Q: The surface in question is a patch of helices and loops on an archaeal SUF system NifU family Fe-S cluster assembly protein, covered by a nanobody.

Target: MTDSEMQIQVILDHYKDPRNYGEIKNETVSITEANPVCGDTLHFSLLIEGGILADIKFMGQGCSISQASASMLTESVKGKQVSWIKKLKPEFVLEMIGIELGPAREKCALLSYNTLMKALKPYE

Starting nanobody: QVQLQESGGGLVQAGGSLRLSCAASGTTVSSYFMGWYRQAPGKERELVAGIQTGGSTSYADSVKSRFTISRDNAKNTVYLQMNSLKPEDTAVYYCAAIDLDDLAKEYWGQGTQVTVSS

A model of the two together, with the target as the first chain:
Amino acid sequence: MTDSEMQIQVILDHYKDPRNYGEIKNETVSITEANPVCGDTLHFSLLIEGGILADIKFMGQGCSISQASASMLTESVKGKQVSWIKKLKPEFVLEMIGIELGPAREKCALLSYNTLMKALKPYE
Amino acid sequence: QVQLQESGGGLVQAGGSLRLSCAASGTTVSSYFMGWYRQAPGKERELVAGIQTGGSTSYADSVKSRFTISRDNAKNTVYLQMNSLKPEDTAVYYCAAIDLDDLAKEYWGQGTQVTVSS
């Protein structure tokens, strides 16, 4: 841990300056999921080429933890093999967030994970 | 409306101790990430200590082992115990509350000056 690098600051940075925000033209698949409890929505656009997640973008509204989580997750998985991504467990996202959230906020954080896994389900 | 009021700053000799307090109103401190930040003249504001909603604490390397953040939920107050103070700890110290349900919402106190003389 550096003098200025605490996990809350990483989360705030991803919220304020989200990576991979937007939509992809000519995407392989897109998907929108919602958290019915909070009303959060998250839209992923994926470009899959040769078993690789060549590009991924997201848009969303609602819970700000879900937005920060999507930014962090998309940055972590872009360019990786789909087979590797499909082996990720929810704990990957919760550890990436790295702060205590409680059950309601954990659902917000995991919207990104659930949306990604649903989008990738038919792919190898 | 959330309001934060810092107190406990002042002038202290190097090696000395101070305890800062942050009294909150309009909310409960245990519902937020609570942090102590400091800003020296000409420098960016930096997070030096934080306490999460569940009580876990974290510290910047520059203050680790010397500063302790704590929370008293009955008094709705967050503290920063500062020991073994150095001249480089001189800054305005701010209490902040970060709403994990809406990261755009940050609440800040007015700040309290800490001056460490050699």

How should I read the comparisons?

A: Every structure and outcome here is a computational estimate, not a measurement. Each variant is built on and compared with the incumbent, the best design so far. Mutations are always in the nanobody, and numbering is sequential along each chain rather than by an antibody scheme.

Q: Q52 in CDR2 packs against target I99 and E100, hydrogen-bonding to the latter's backbone. In CDR3, L103 nestles against target L12, Y15, S64 and I65, and A104 against target Y15. What is the expected outcome of Q52L, L103M and A104G?

A: Probably much diminished binding. No reliable pose emerges, so contacts cannot show which mutation matters.

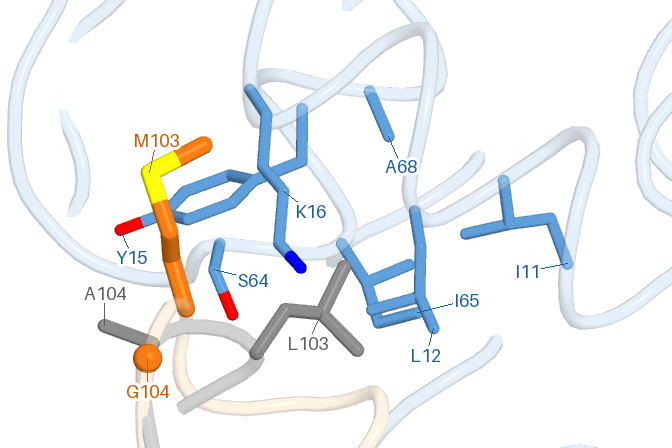
L103M and A104G overlaid on the earlier pose near target L12, Y15 and I65, with old side chains gray, new ones orange and target residues blue. The close-ups each come from a single predicted structure, whose polar contacts are dashed; the text goes by what most predictions agree on, which may be fewer bonds.

Q: S31 in CDR1 grazes target R105. Is S31D, with Q52L and A104G, expected to increase affinity?

A: No; a large decrease is expected, again without a dependable pose. Both variants share Q52L and A104G, but neither mutation is isolated.

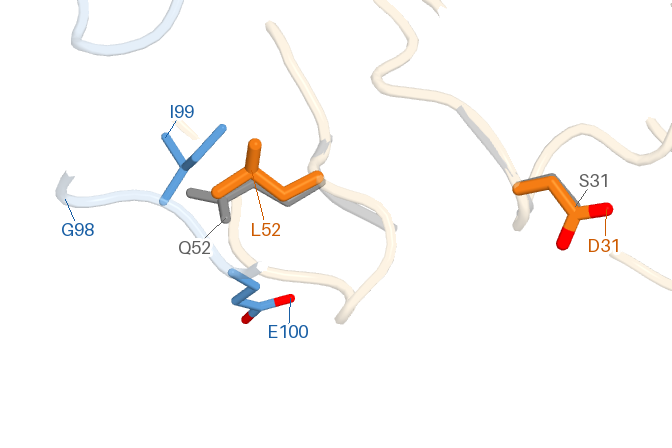
Q52L and S31D overlaid on the earlier pose, with target I99 and E100.

Q: S58 and Y59 in CDR2 make no lasting target contact. Predict the consequence of S31V, S58M and Y59L for engagement.

A: Probably stronger engagement, making this the incumbent. M58 rests on target M6, L59 brushes it, and V31 still only grazes target R105. Added nonpolar contact may explain the gain, though credit is shared.

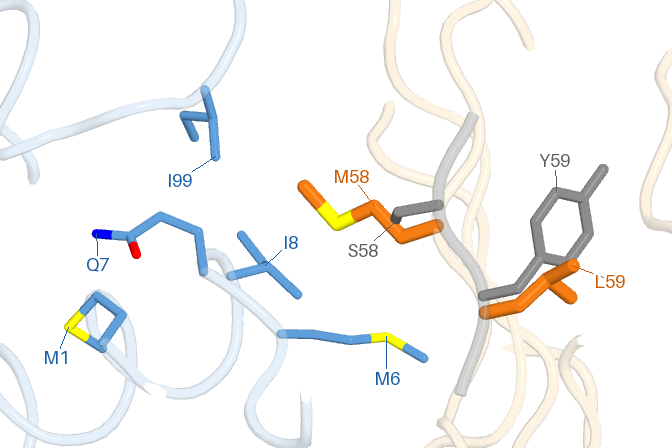
S58M and Y59L near target M6 and I8.

Q: In CDR3, L100 lies against target I99 and R105, and E106 forms a salt bridge with target K16. Tell me what L100E and E106Y do to affinity.

A: They are predicted to lower it sharply, leaving no convincing pose. Charging a greasy contact and removing a salt bridge could each be costly.

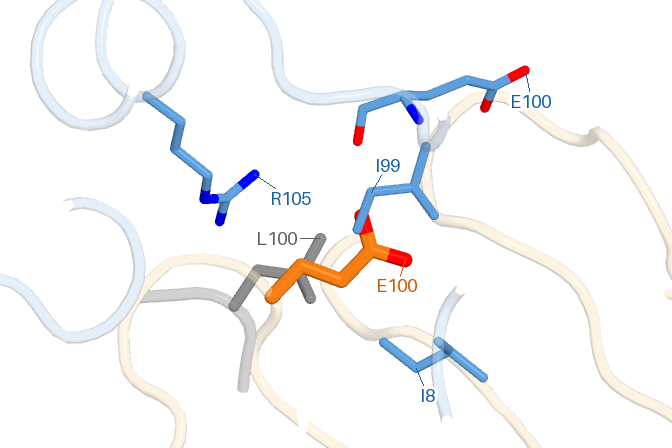
L100E overlaid on the earlier pose, with target I99 and R105.

Q: V31 skims target R105, and A104 leans on target Y15. What is the expected outcome of V31D and A104G?

A: Probably improved binding, and both carry forward. D31 and G104 only brush those same partners, so contacts do not explain it. Aspartate might benefit from the arginine's nearby positive charge.

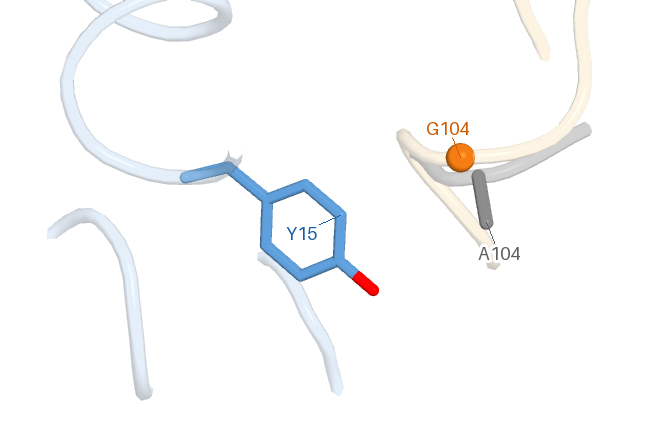
A104G beside target Y15.

Q: T53 in CDR2 grazes target E100, while L103 fills its helical patch and hydrogen-bonds to the backbone of target S64. Are T53P and L103M expected to increase affinity?

A: No; a large decrease is expected. M103 keeps leucine's contacts and adds target I11, and P53 skims target R105. However, Q52's packing and G54's backbone hydrogen bond with target E100 disappear, suggesting that rigid proline unsettles CDR2 here.

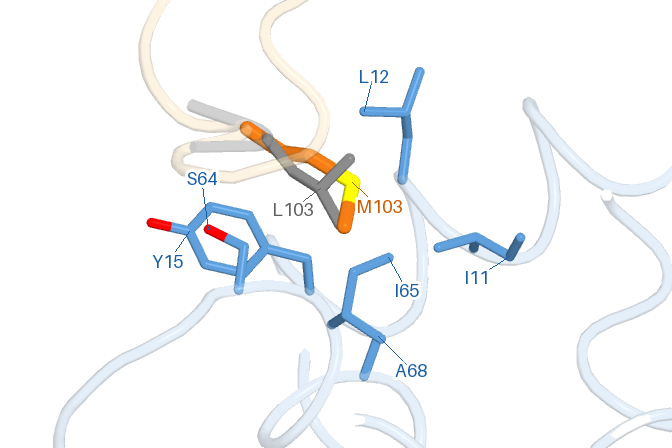
L103M among target I11, L12, Y15, S64 and I65.

Q: T57 in CDR2 has no stable target contact, M58 rests on target M6, and T53 still grazes target E100. Predict the consequence of T53P, T57N and M58S.

A: Probably weaker engagement. P53 and N57 make no lasting contact, and G54 loses its bond to target E100. S58 still meets target M6, but presumably buries less surface.

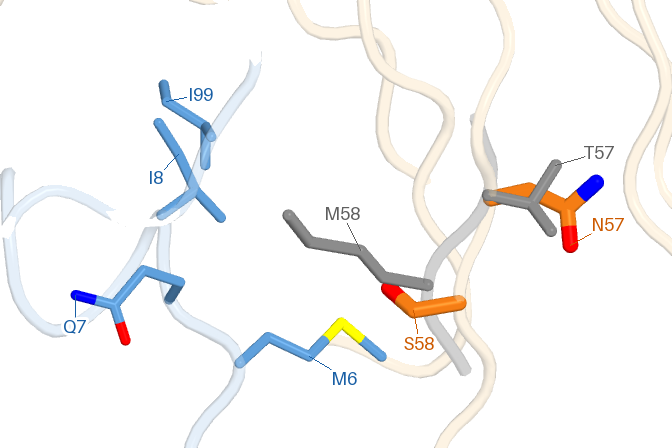
M58S and T57N near target M6 and I8.

Q: Q52 still holds target I99 and E100, T53 skims the latter, and L103 occupies its patch. Tell me what Q52L, T53P and L103M do to affinity.

A: They are predicted to raise it, giving a new incumbent. L52 packs against target I99 and E100 without glutamine's hydrogen bond, and P53 grazes target R105. M103 adds target I11 and M58 gains target I8, although G54's bond and L100's contact with target I99 vanish.

Only Q52L separates this from the T53P and L103M variant, so leucine makes the difference in this setting, perhaps by packing without needing precise hydrogen-bond geometry. It also appeared in the first two variants, so context matters.

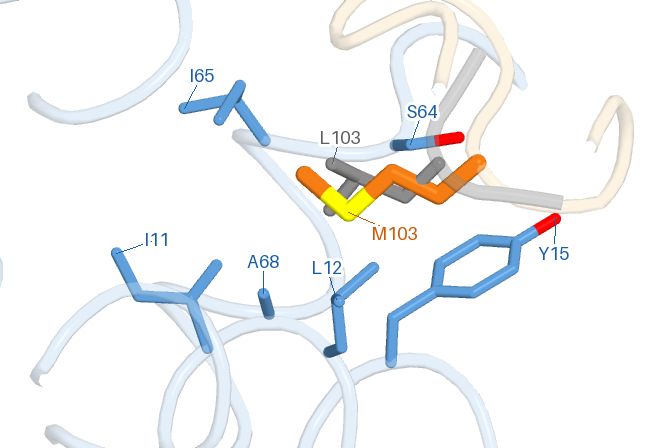
L103M with target I11, L12, Y15, S64 and I65.

Q: L59 brushes target M6, and L100 lies against target R105. What is the expected outcome of L59V and L100F?

A: Probably much diminished binding, with no trustworthy pose. Phenylalanine may be too bulky there, though valine could contribute.

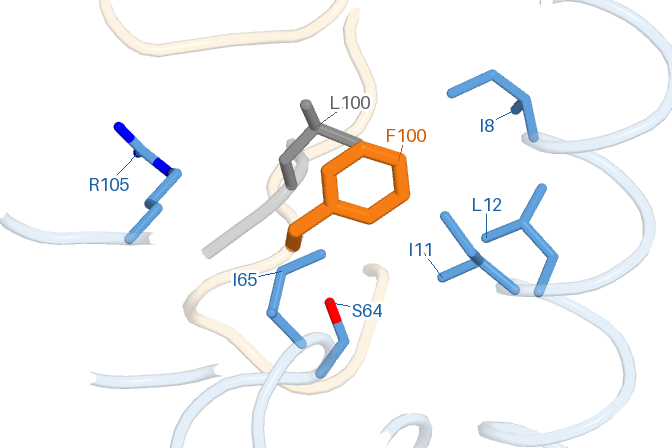
L100F near target I8, L12 and R105.

Q: L52 covers target I99 and E100, L59 skims target M6, and D101 in CDR3 forms a salt bridge with target R105. Are L52I, L59M and D101T expected to increase affinity?

A: No; a large decrease is expected, and the pose is uncertain. Neutral threonine cannot keep the salt bridge, which is one plausible cause.

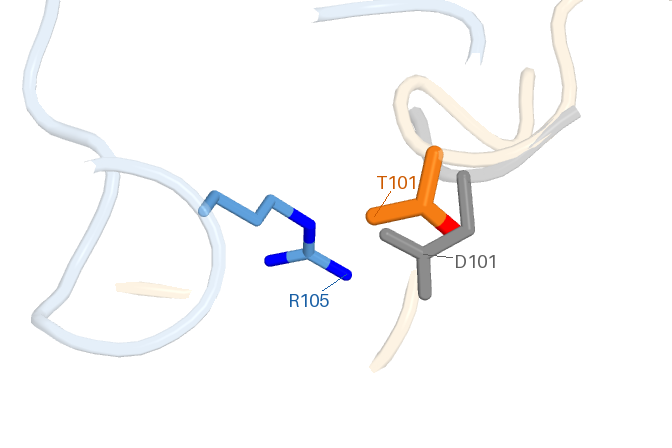
D101T overlaid on the earlier pose beside target R105.

Q: P53 grazes target R105, while S56 in CDR2 packs against and hydrogen-bonds to target E100. Predict the consequence of P53Y and S56R.

A: Probably far weaker engagement. Y53 gains packing and a hydrogen bond with target R105, but R56 finds no steady partner despite its complementary charge. L52 slips off target E100, and L100 off target R105. The larger side chains seem to displace more than they add.

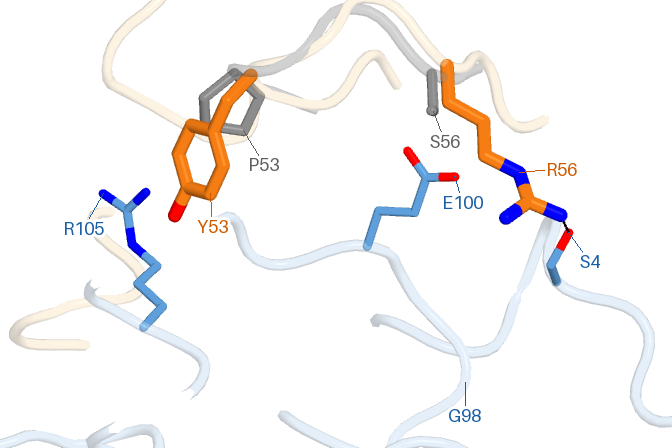
P53Y and S56R with target E100 and R105.

Q: F33 in CDR1 rests on target I8, I98 in CDR3 rests on target L12, and G104 brushes target Y15. Tell me what F33Y, I98P and G104M do to affinity.

A: They are predicted to lower it greatly, and no clear pose forms. A hydroxyl may suit that nonpolar contact poorly, or proline may distort CDR3.

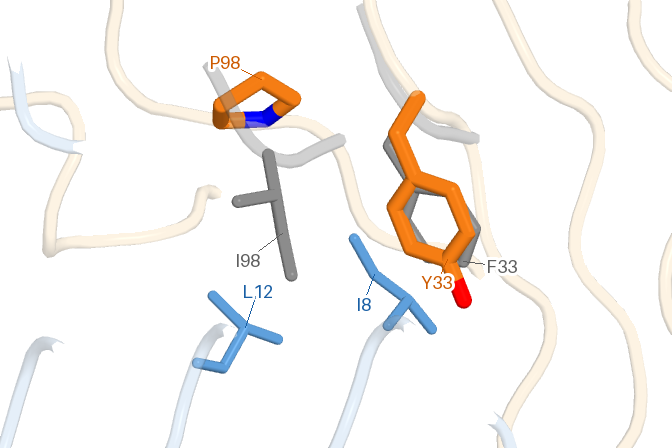
F33Y and I98P overlaid on the earlier pose, with target I8 and L12.

Q: G54 skims target E100, and D102 in CDR3 lightly touches target Y15 and S64. What is the expected outcome of G54R and D102N?

A: Probably much diminished binding, without a settled pose. The loop may need glycine's small size or backbone freedom, although D102N also removes a charge.

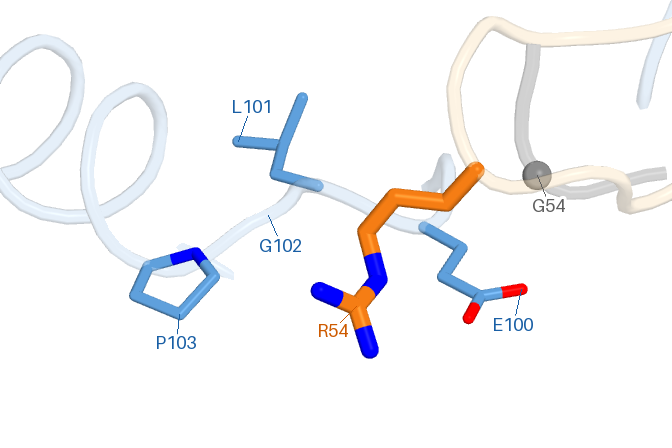
G54R near target E100, L101 and P103.

Q: D31 grazes target R105, M58 covers target M6 and I8, and G104 skims target Y15. Are D31S, M58N and G104P expected to increase affinity?

A: No; a large decrease is expected, with no reliable pose. Polar asparagine probably suits those greasy partners poorly, and proline could constrain CDR3.

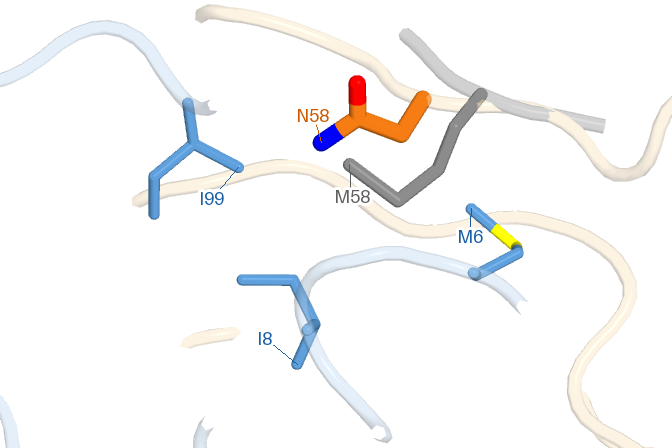
M58N near target M6, I8 and I99.

Q: L59 brushes target M6, D102 brushes target Y15 and S64, and M103 fills the helical patch. Predict the consequence of L59V, D102Y and M103I.

A: Probably far weaker engagement, with the pose in doubt. Isoleucine's branch near the backbone may fit badly, but the other mutations could be responsible.

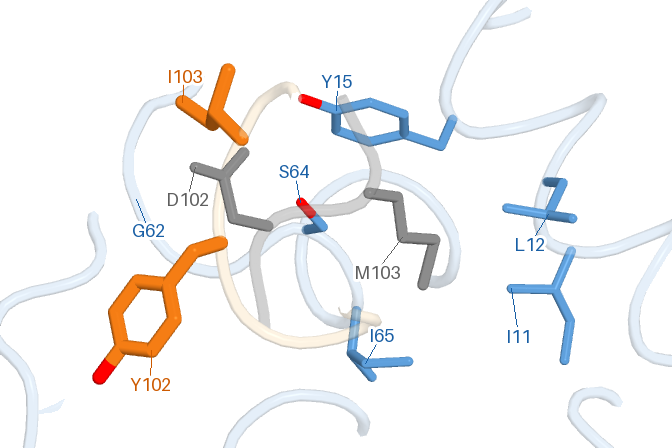
M103I and D102Y overlaid on the earlier pose, with target Y15, S64 and I65.

Q: G54 and L59 graze target E100 and M6 respectively, and L100 meets target R105. Tell me what G54K, L59I and L100E do to affinity.

A: They are predicted to lower it sharply, leaving no credible pose. Both new charges oppose those of their target neighbours, so fit may matter more than charge here.

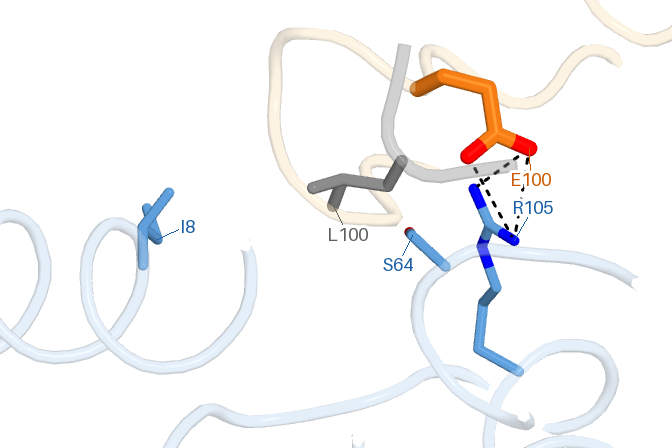
L100E near target I8, S64 and R105.

Q: G54 skims target E100, and M103 contacts target I11, L12, Y15, S64 and I65. What is the expected outcome of G54H and M103Y?

A: Probably much diminished binding, with no dependable pose. Rings may crowd either site.

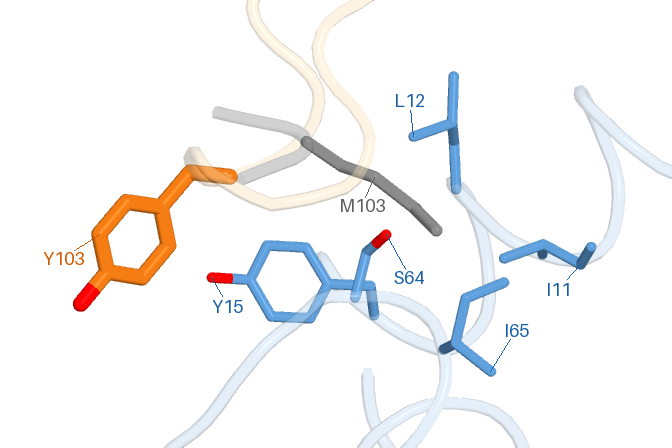
M103Y among target I11, L12, Y15, S64 and I65.

Q: P53 grazes target R105, M58 covers target M6 and I8, and I98 meets target L12. Are P53E, M58Y and I98L expected to increase affinity?

A: No; a large decrease is expected. With the pose unresolved, contacts offer no explanation.

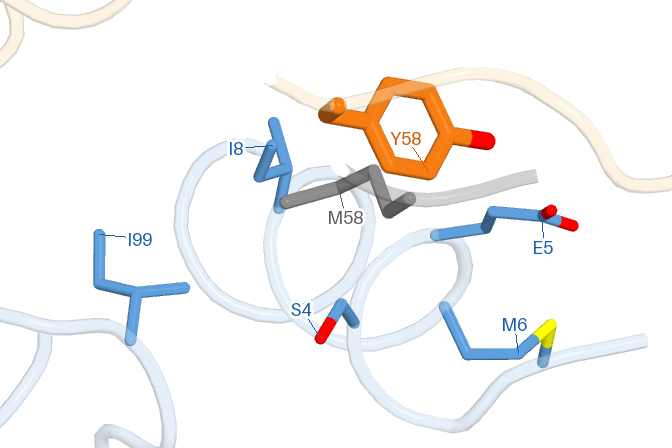
M58Y near target M6, I8 and I99.

Q: Which design comes out best overall?

A: The incumbent carrying S31D, Q52L, T53P, S58M, Y59L, L103M and A104G. It has a confidently modelled interface and is predicted to bind far better than the start.

Final nanobody: QVQLQESGGGLVQAGGSLRLSCAASGTTVSDYFMGWYRQAPGKERELVAGILPGGSTMLADSVKSRFTISRDNAKNTVYLQMNSLKPEDTAVYYCAAIDLDDMGKEYWGQGTQVTVSS

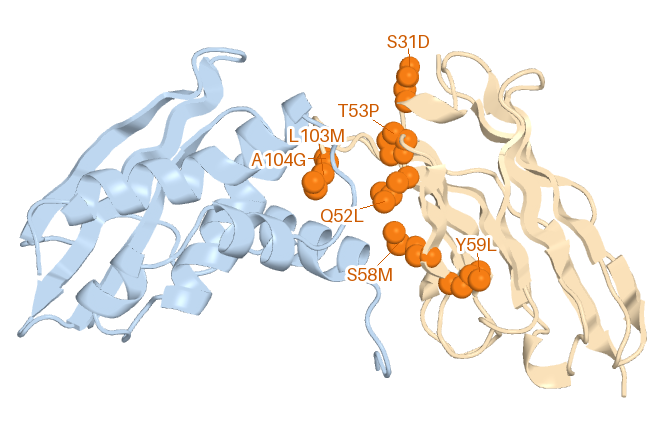
The final complex, with the target pale blue, the binder pale orange and side chains differing from the start as orange spheres.

Q: What does this target want from a binder?

A: The predictions favor nonpolar coverage of target M6, I8 and L12 by binder F33, M58, I98 and framework L47. They favor a flexible hydrophobic side chain at binder 103, reaching target I11, L12, Y15, S64 and I65 while the hydrogen bond to the S64 backbone holds.

The target's I99 and E100 loop suits binder L52 and the small, hydrogen-bonding S56. Acidic binder D101 and E106 pair with target R105 and K16, with binder L100 also packing against that arginine.

The predictions discourage removing those salt bridges, enlarging binder G54 or S56, making binder 58 or 100 polar, and putting rings at 58, 100 or 103. Each warning rests on combined mutations, and the same mutation can fare very differently in different company.